Mutating a minibinder against a bacterial acetyltransferase

The target was ribosomal protein S18-alanine N-acetyltransferase from Gemmatimonadaceae, and the starting design was a 90-residue minibinder. All structures and effects described here came from computation, not from experiment.

Target sequence: MSRRVARTAPRFAPEGLDVTVRPAVAGDLAAVIAIECDAFSDPWPASAFTEAIESDHLHFVVATTRTGALVAYLIGWFAGGDGEIANIAVAADARGHGIGGRLLDEALAIAWERGSATVHLEVRASNAAAQALYASRGFTPVGRRQGYYREPLEDAIVLRRTRDG

Starting design: MSEYRLIQSRNLENGRFDVYEDDDGNLLFSLRRPRGDDDDDDEDNYEEVYERYRLEDGEYRLIEAAPAESDEELPIFVQNWLLFHGNRRR

The two are predicted to dock like this:
């Protein structure tokens, strides 16, 4: 009986994955793109993630497990004034462990630290699960963009989180 | 300009970035910020710089920058906006 796993089987795993959030690097892109293509019917093109990694002006982070598996990412733009979260995804087998909320909380903290007063994002009108996650972090609806998403065609709900509210 | 609608505003620490779209999906980007400081400033002097893009075959092409001299900040904001929103245009 070697191994730590055999002794304290999986109480840690069912509640929440222990992840580290860190800046994305070029070696992460294959895993990020795989998550993107699985999570969205209209994924960003691969070149968009390459541009995001090369930008000095974007917040691009990944979440990795203790074994180094990449399970989530977030891309935002936080430069004072109004901030924006442009993309967030969690790998299907890692959902339900609070990772999306953790990425949001850390992104909001960075936005506030950099002087943003608000953060905005868009979400498909039909995506009730994502909207519930955002509502749990204090985002509220402030607008609607008709036909914003293409495949399938769908409106976006614009959500806003204010630093003080 | 009469055909452009404001579709997004982003407040900056000391200025504002606005995005406009016309019925054909063409874009106008505007950045307003405090003037640098060469001038004898009446304070709150602002400069505005613009870039206009035409949508052709699913890609955006720059067709006008005003003023014509190179700006270092507006192209970065435009690049970020197109990254975030350009492949989701209606």
């Amino acid at each position: 009986m070697s191994r730590r796993v055999a002794r304290t089987a999986p109480r840690f795993a069912p509640e929440g994955l222990d992840v580290t959030v860190r800046p994305a690097v070029a070696g992460d892109l294959a895993a990020v793109i795989a998550i993107e293509c699985d999570a969205f019917s209209d994924p960003w093109p691969a070149s968009a993630f390459t541009e995001a990694i090369e930008s000095d002006h974007l917040h691009f982070v990944v979440a990795t497990t203790r074994t180094g598996a990449l399970v989530a990412y977030l891309i935002g733009w936080f430069a004072g004034g109004d901030g924006e979260i442009a993309n967030i995804a969690v790998a299907a087998d890692a959902r339900g462990h609070g990772i999306g909320g953790r990425l949001l909380d850390e992104a909001l903290a960075i936005a506030w630290e950099r002087g943003s007063a608000t953060v905005h994002l868009e979400v498909r009108a039909s995506n009730a699960a994502a909207q519930a996650l955002y509502a749990s972090r204090g985002f509220t609806p402030v607008g609607r963009r008709q036909g914003y998403y293409r495949e399938p065609l769908e409106d976006a709900i614009v959500l806003r989180r204010t630093r003080d509210g | 300009m009469s055909e452009y609608r404001l579709i997004q505003s982003r407040n900056l620490e000391n200025g504002r970035f606005d995005v406009y779209e016309d019925d054909d999906g063409n874009l106008l980007f505007s950045l307003r910020r405090p003037r640098g400081d060469d001038d004898d400033d009446d304070e709150d002097n602002y400069e505005e710089v613009y870039e206009r893009y035409r949508l052709e075959d699913g890609e955006y092409r720059l067709i006008e920058a005003a003023p014509a001299e190179s700006d270092e900040e507006l192209p970065i904001f435009v690049q970020n906006w197109l990254l975030f929103h350009g492949n989701r245009r209606r």

The binder sat against the target using its first strand, a helix and the loop after that helix. On the strand, N11 formed backbone hydrogen bonds with target D82, while R10 touched target W77 and D82 and made a salt bridge with target E84. On the helix, I76, F77 and N80 lay along target H57, L58 and W77, and L83 rested against target W44, A48 and A52. Binder F84 reached target L58, I75, G76, W77, E84 and A86, and its neighbor H85 hydrogen-bonded to target E84 and Y148. In the loop, N87 touched target P45, R88 lay against target Y148 and Y149, and R89 sat near the similarly charged target R150.

Each round mutated the parent sequence, meaning the best design up to that point, and was compared with it.

Round 1. Predicted engagement of the target by the L12Q+F77V variant persisted essentially unchanged. Binder L12, on the strand, had only grazed target G81, whereas the glutamine lay against target W77. On the helix, valine kept the contact with that tryptophan that phenylalanine had made, suggesting that a large ring was unnecessary there. Small gains and losses elsewhere appeared to cancel, and the starting design remained the parent sequence.

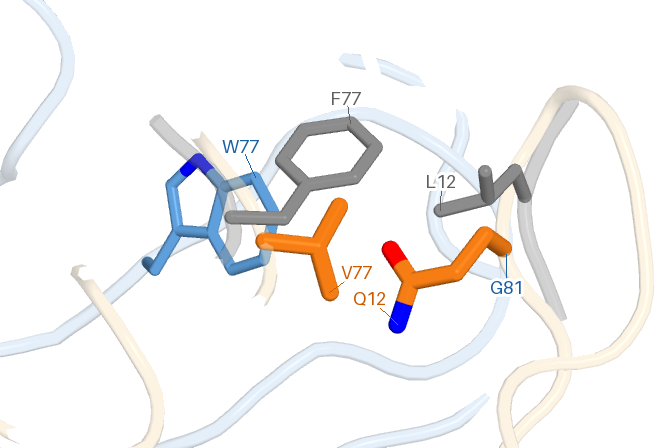
L12Q+F77V near target W77 and G81, with old side chains in gray, new ones in orange and target residues in blue. Throughout, dashed lines are the polar contacts of just the one model drawn; the text follows the consensus of the predictions, so the two can differ.

Round 2. Judged against the parent sequence, the L12Q+E13K+F77V variant's predicted hold on the target was firmer. Only E13K distinguished it from round 1, so the lysine made the difference in this background. Like the glutamate before it, this loop residue merely brushed the target, around A79, G80 and G81. Reversing its charge may have suited the nearby acidic target D82, although no salt bridge appeared. Binder Q8 also gained a hydrogen bond to target R145. All three mutations were carried forward.

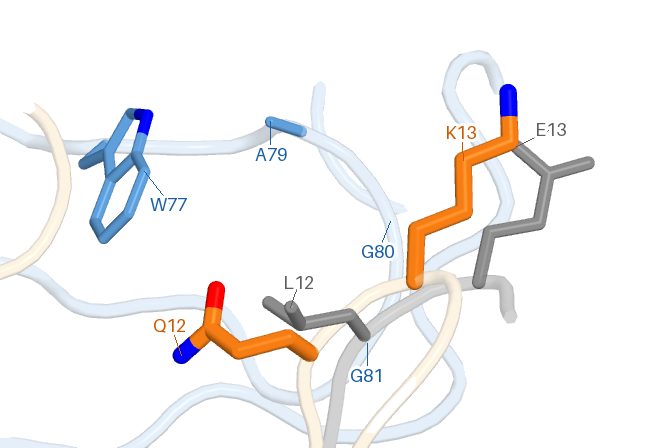
E13K and L12Q beside target W77, A79, G80 and G81.

Round 3. Relative to the parent sequence, Q8E+N11T made the modelled interaction with the target weaker. On the binder strand, E8 replaced the glutamine's hydrogen bond to target R145 with a salt bridge, and T11 preserved the backbone bonds to target D82. Farther away, binder Q79 and N80 lost hydrogen bonds to target E51 and H57, while binder R90 gained a salt bridge with target E151. These contacts gave no clear explanation, but they showed that new salt bridges need not improve a prediction.

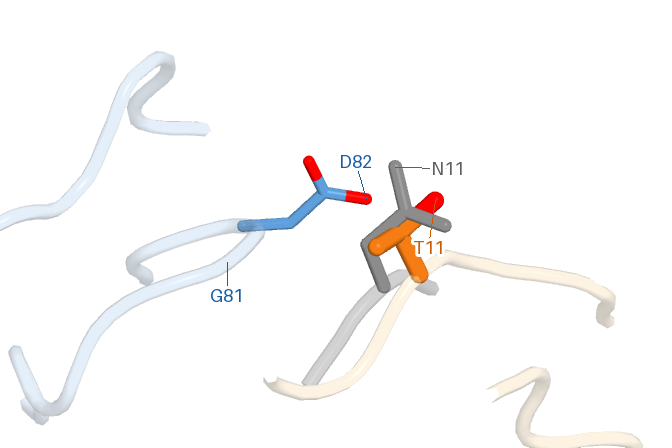
N11T beside target G81 and D82.

Round 4. The predicted outcome of Q8E+V77D was a loss of binding to the target. Binder E8 again paired with target R145, but it also lay close to target E84, whose negative charge may have offset the attraction. Binder D77 still touched target W77, now setting a carboxylate where a nonpolar valine had met the ring. Charged groups are costly to remove from water, so either mutation could have contributed.

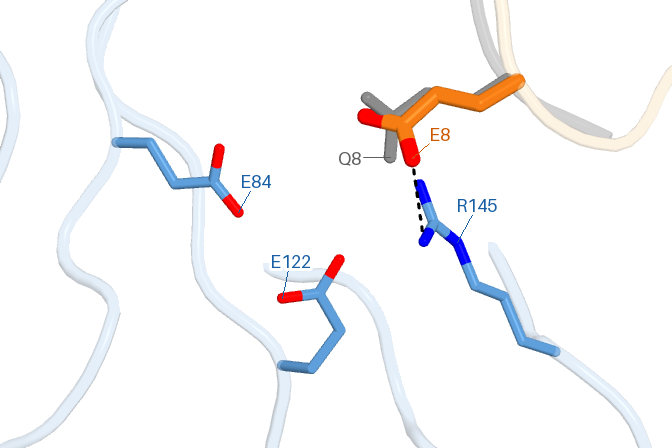
Q8E among target E84, E122 and R145.

Round 5. The K13V+N80F variant, set against the parent sequence, was predicted to be a weaker binder. Binder N80 had hydrogen-bonded to target H57 and touched target W77. Phenylalanine gave up the bond, although it touched both residues and added target L58. Binder V13 skimmed the same target loop as the lysine, without its charge. The cost could have come from bulk at binder position 80 or from removing the lysine that had helped in round 2.

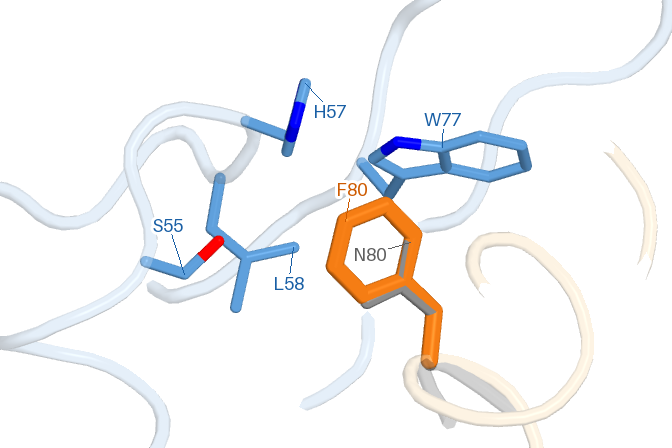
N80F with target S55, H57, L58 and W77.

Round 6. Q8E+H85N had the consequence of greatly weakened binding in the prediction. Binder H85 had linked target E84 and Y148 through hydrogen bonds, and the shorter asparagine kept only the bond to Y148. Binder E8 once more sat between the opposite charges of target R145 and E84. The drop exceeded those of the other Q8E variants, which suggested that the histidine's bond to target E84 mattered, though H85N was never tested alone.

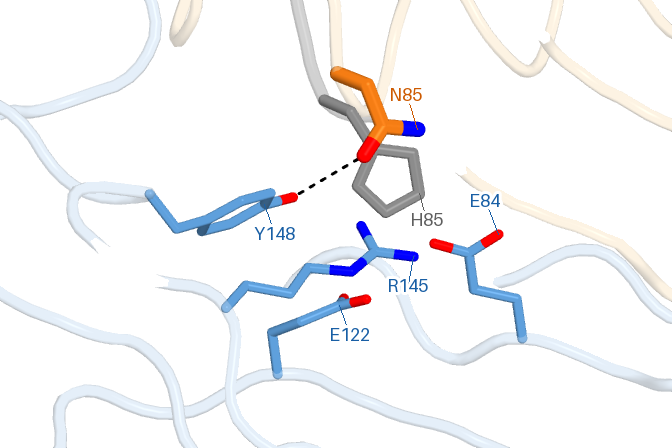
H85N with target E84, E122, R145 and Y148.

Round 7. Computed engagement of the target by the Q79I+F84R variant waned sharply. No reliable bound arrangement emerged, so only the old contacts could guide an explanation. Binder F84 had nestled among target L58, G76, W77, E84 and A86, a largely nonpolar pocket that probably suited a charged arginine poorly despite its glutamate. Isoleucine at binder position 79 also could not reproduce the glutamine's hydrogen bond to target E51.

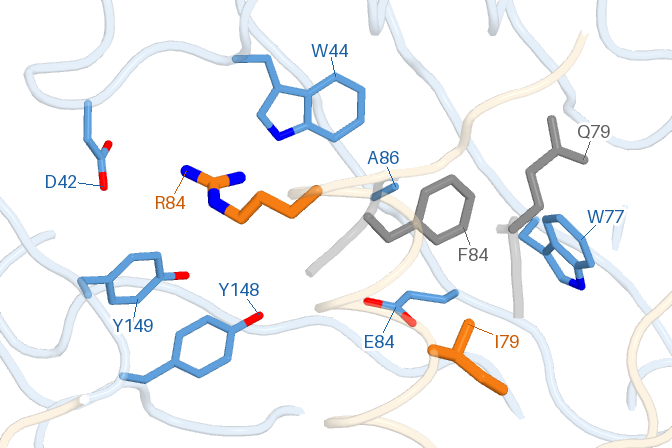
F84R and Q79I with target residues including W44, W77, E84 and A86.

Round 8. Compared with the parent sequence, the R10S+P75S variant had a firmer predicted hold on the target. Binder R10 had touched target D82 and H120 but lay near the positive target R145. Serine kept the D82 contact and plausibly relieved that repulsion. Neither proline nor serine at binder position 75 made a lasting target contact, so any effect there was probably indirect, through the helix. The hydrogen bonds from binder Q79 and N80 disappeared, as in round 3, and so were evidently dispensable. Both mutations joined the parent sequence, with their separate shares unknown.

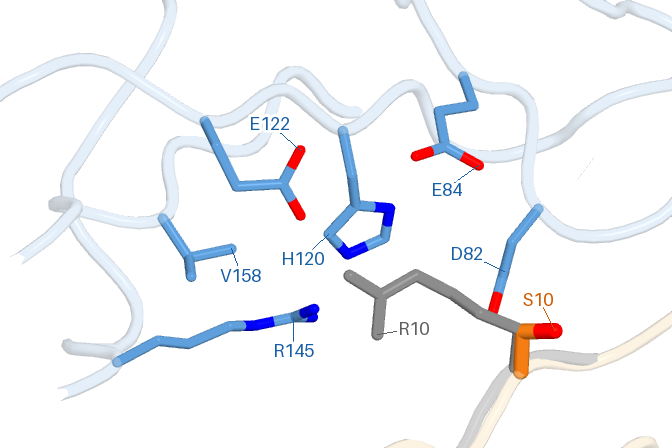
R10S with target D82, E84, H120 and R145.

Round 9. N80L+R88L made the predicted interaction weaker than that of the new parent sequence. Binder L80 added target L58 to the asparagine's contact with target W77. In the loop, L88 still lay against target Y148 and Y149 and also reached target M1. More contact was therefore no guarantee of improvement. Arginine's flat, charged end can interact favorably with aromatic rings in a way leucine cannot, and a larger nonpolar residue at binder position 80 may again have fitted poorly.

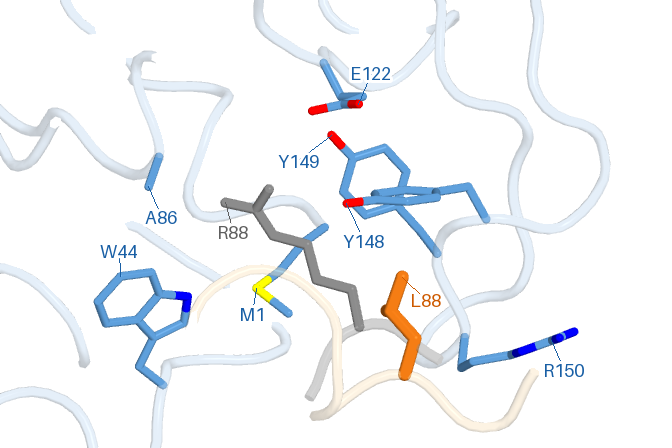
R88L with target residues including M1, Y148 and Y149.

Round 10. The outcome of L83A+R88G was a large loss of predicted binding. The calculation could not place this variant on the target with any certainty. Binder L83 had covered A48, E51 and A52 on a target helix, and binder R88 had leaned on target Y148 and Y149. Trimming both side chains presumably stripped away support at two separate places.

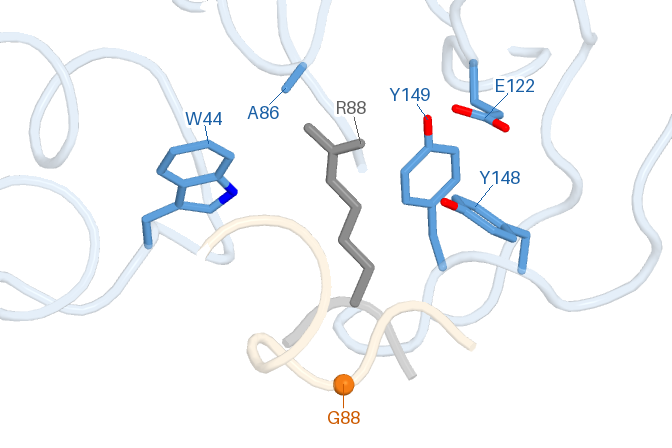
R88G with target W44, A86, E122, Y148 and Y149.

Round 11. The Q8Y+N80A variant, set against the parent sequence, was a stronger binder in the model. Tyrosine exchanged the glutamine's hydrogen bond to target R145 for one to target E84, offering an uncharged donor where glutamate had brought a competing charge. Binder A80 still touched target W77, and its small size may have let the helix settle more snugly. Consistent with that, binder I76 gained contact with target W77, L83 reached target W44, and Q12 formed a hydrogen bond to target W77. Both mutations were kept, and neither could be credited alone.

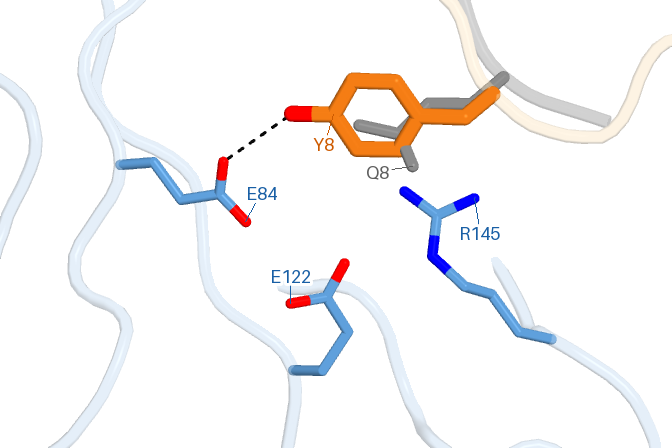
Q8Y among target E84, E122 and R145.

Round 12. The expected consequence of K13V+G86P+R89P was much weaker binding. The binder shifted on the target, and its residue 13 moved from target G80 to T118. Binder N11 lost its backbone bonds to target D82, and binder Y8 switched from target E84 to E122. P86 touched target Y148 where glycine had made no persistent contact, while P89 lost the arginine's faint contacts with target Y148 and R150. Prolines restrict the backbone, so they may have distorted the loop after the binder helix and displaced the interface.

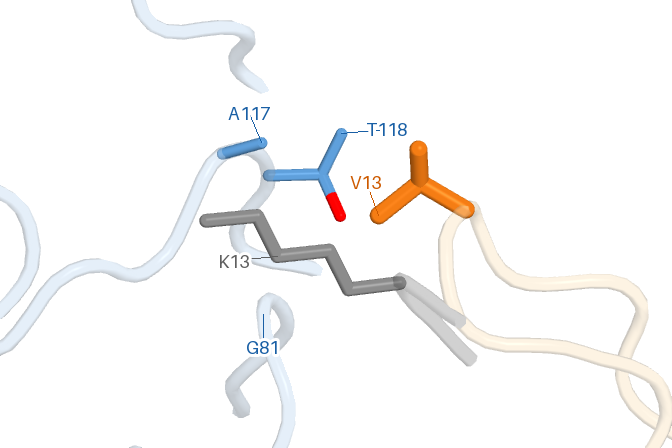
K13V near target G81, A117 and T118, with the old binder superimposed on the new pose.

Round 13. Predicted engagement by the L83Y+R88L+R89M variant waned steeply, leaving no dependable model of the complex. Binder L83 had fitted against target W44, E51 and A52, where tyrosine may have been too large. Leucine at binder position 88 could not maintain the salt bridge that arginine by then made with target D42. Binder R89 had hardly met the target, so the old contacts said little about R89M.

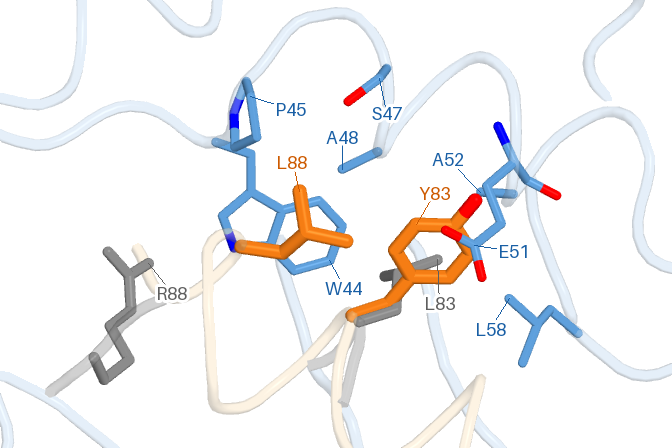
R88L and L83Y with target residues including W44, E51 and A52, with the variant superimposed on the earlier design's pose.

Round 14. Judged against the parent sequence, the I76L+F84V variant's modelled hold was far looser. Binder F84 had spanned target W44, L58, I75, G76, W77, E84 and A86, whereas valine reached only A86 and probably left the pocket underfilled. Binder L76 kept target H57 but lost target W77, as did binder Q12. New contacts from binder W81 to target W77 and from binder L83 to target L58 did not compensate.

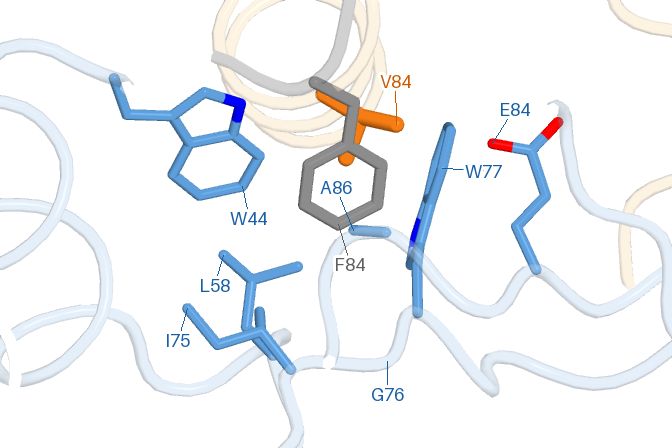
F84V with target W44, L58, I75, G76, W77, E84 and A86.

Round 15. Relative to the parent sequence, V77T+L83F made the predicted interaction much weaker. No trustworthy binding position was found. Threonine resembles valine in shape but would bring a hydroxyl toward target W77, and phenylalanine would add bulk against target W44, E51 and A52. Alanine, tyrosine and phenylalanine at binder position 83 had now each accompanied a large loss, suggesting a site sized for leucine, although other mutations were always present.

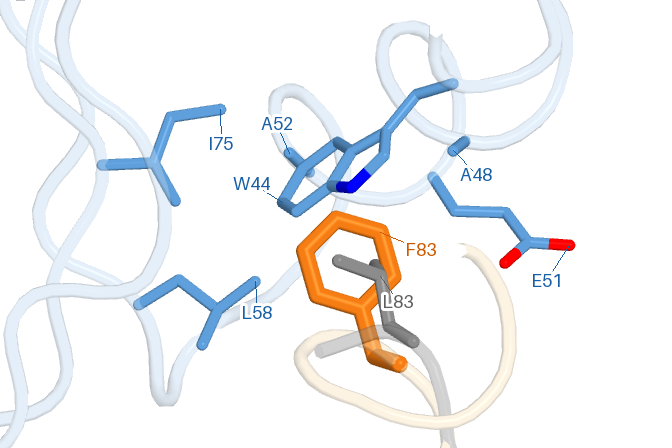
L83F with target W44, A48, E51, A52, L58 and I75.

Round 16. The computed outcome of Q12L+F84I was a large loss of binding. Binder I84 touched only target W77 and A86, missing most of the pocket that phenylalanine had occupied. Restoring leucine at binder position 12 removed the hydrogen bond to target W77 and left glancing contacts with the target loop from A79 to G81. An added backbone bond from binder N11 to target G81 was no remedy. Together with round 14, this suggested that the pocket needed the reach of a ring as well as nonpolar character.

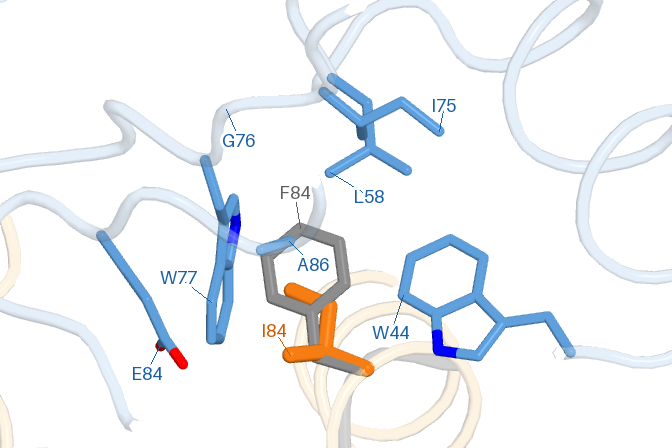
F84I with target W44, L58, I75, G76, W77, E84 and A86.

Round 17. The Y8R+N11H+I76V variant was predicted to be a far weaker binder than the parent sequence. Its placement was too uncertain to show new contacts. Arginine would replace the tyrosine bonded to target E84 and could bring a positive charge near target R145, while valine would shorten the side chain lying against target H57 and W77. Binder N11 had bonded to target D82 through its backbone, so the effect of histidine there was unclear.

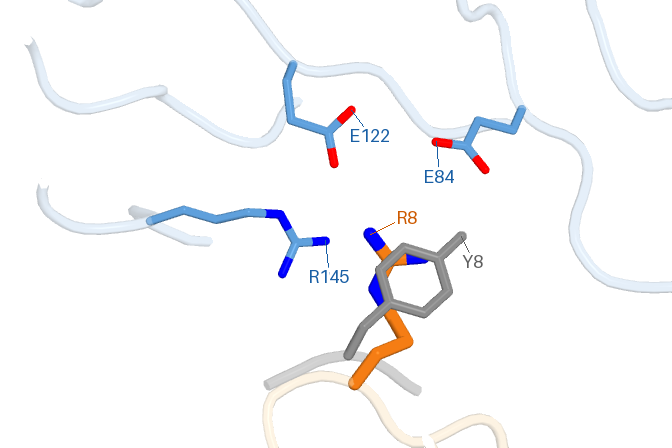
Y8R near target E84, E122 and R145, with the variant superimposed on the earlier design's pose.

The best design overall came from round 11 and carried Q8Y+R10S+L12Q+E13K+P75S+F77V+N80A. It was predicted to bind far better than the starting design, and its modelled interface was well defined.

Final design: MSEYRLIYSSNQKNGRFDVYEDDDGNLLFSLRRPRGDDDDDDEDNYEEVYERYRLEDGEYRLIEAAPAESDEELSIVVQAWLLFHGNRRR

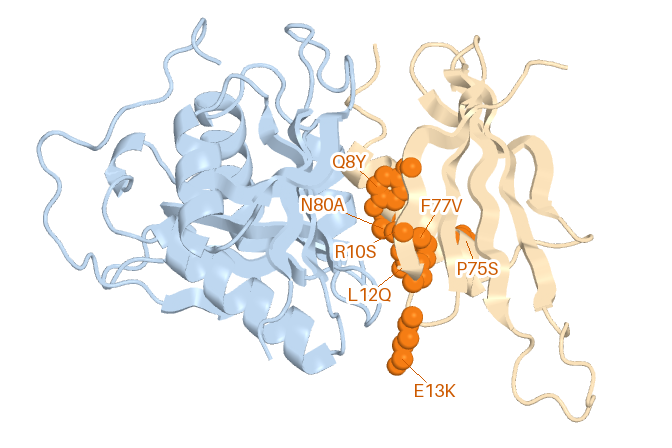
The final complex, with the target in pale blue, the binder in pale orange and side chains that differ from the start as orange spheres.

Because mutations came in groups, most positional preferences remained inferences. On the binder helix, the predictions favored phenylalanine at 84 to fill the pocket beside target L58, W77 and A86, leucine at 83 against target W44 and A52, and histidine at 85 to bond with target E84 and Y148. Around target W77 they favored compact nonpolar residues, namely I76, V77 and A80, and in the following loop they favored R88, which met target D42, Y148 and Y149.

Along the binder strand, the predictions favored backbone bonding from position 11 to target D82, tyrosine at 8 for target E84, a small neutral residue at 10 and glutamine at 12 for target W77, followed by lysine at 13. They disfavored added charge at 8 near target E84 and R145, polar residues at 77, bulk at 80, resizing L83, replacing the ring of F84 and putting prolines in the loop after the helix.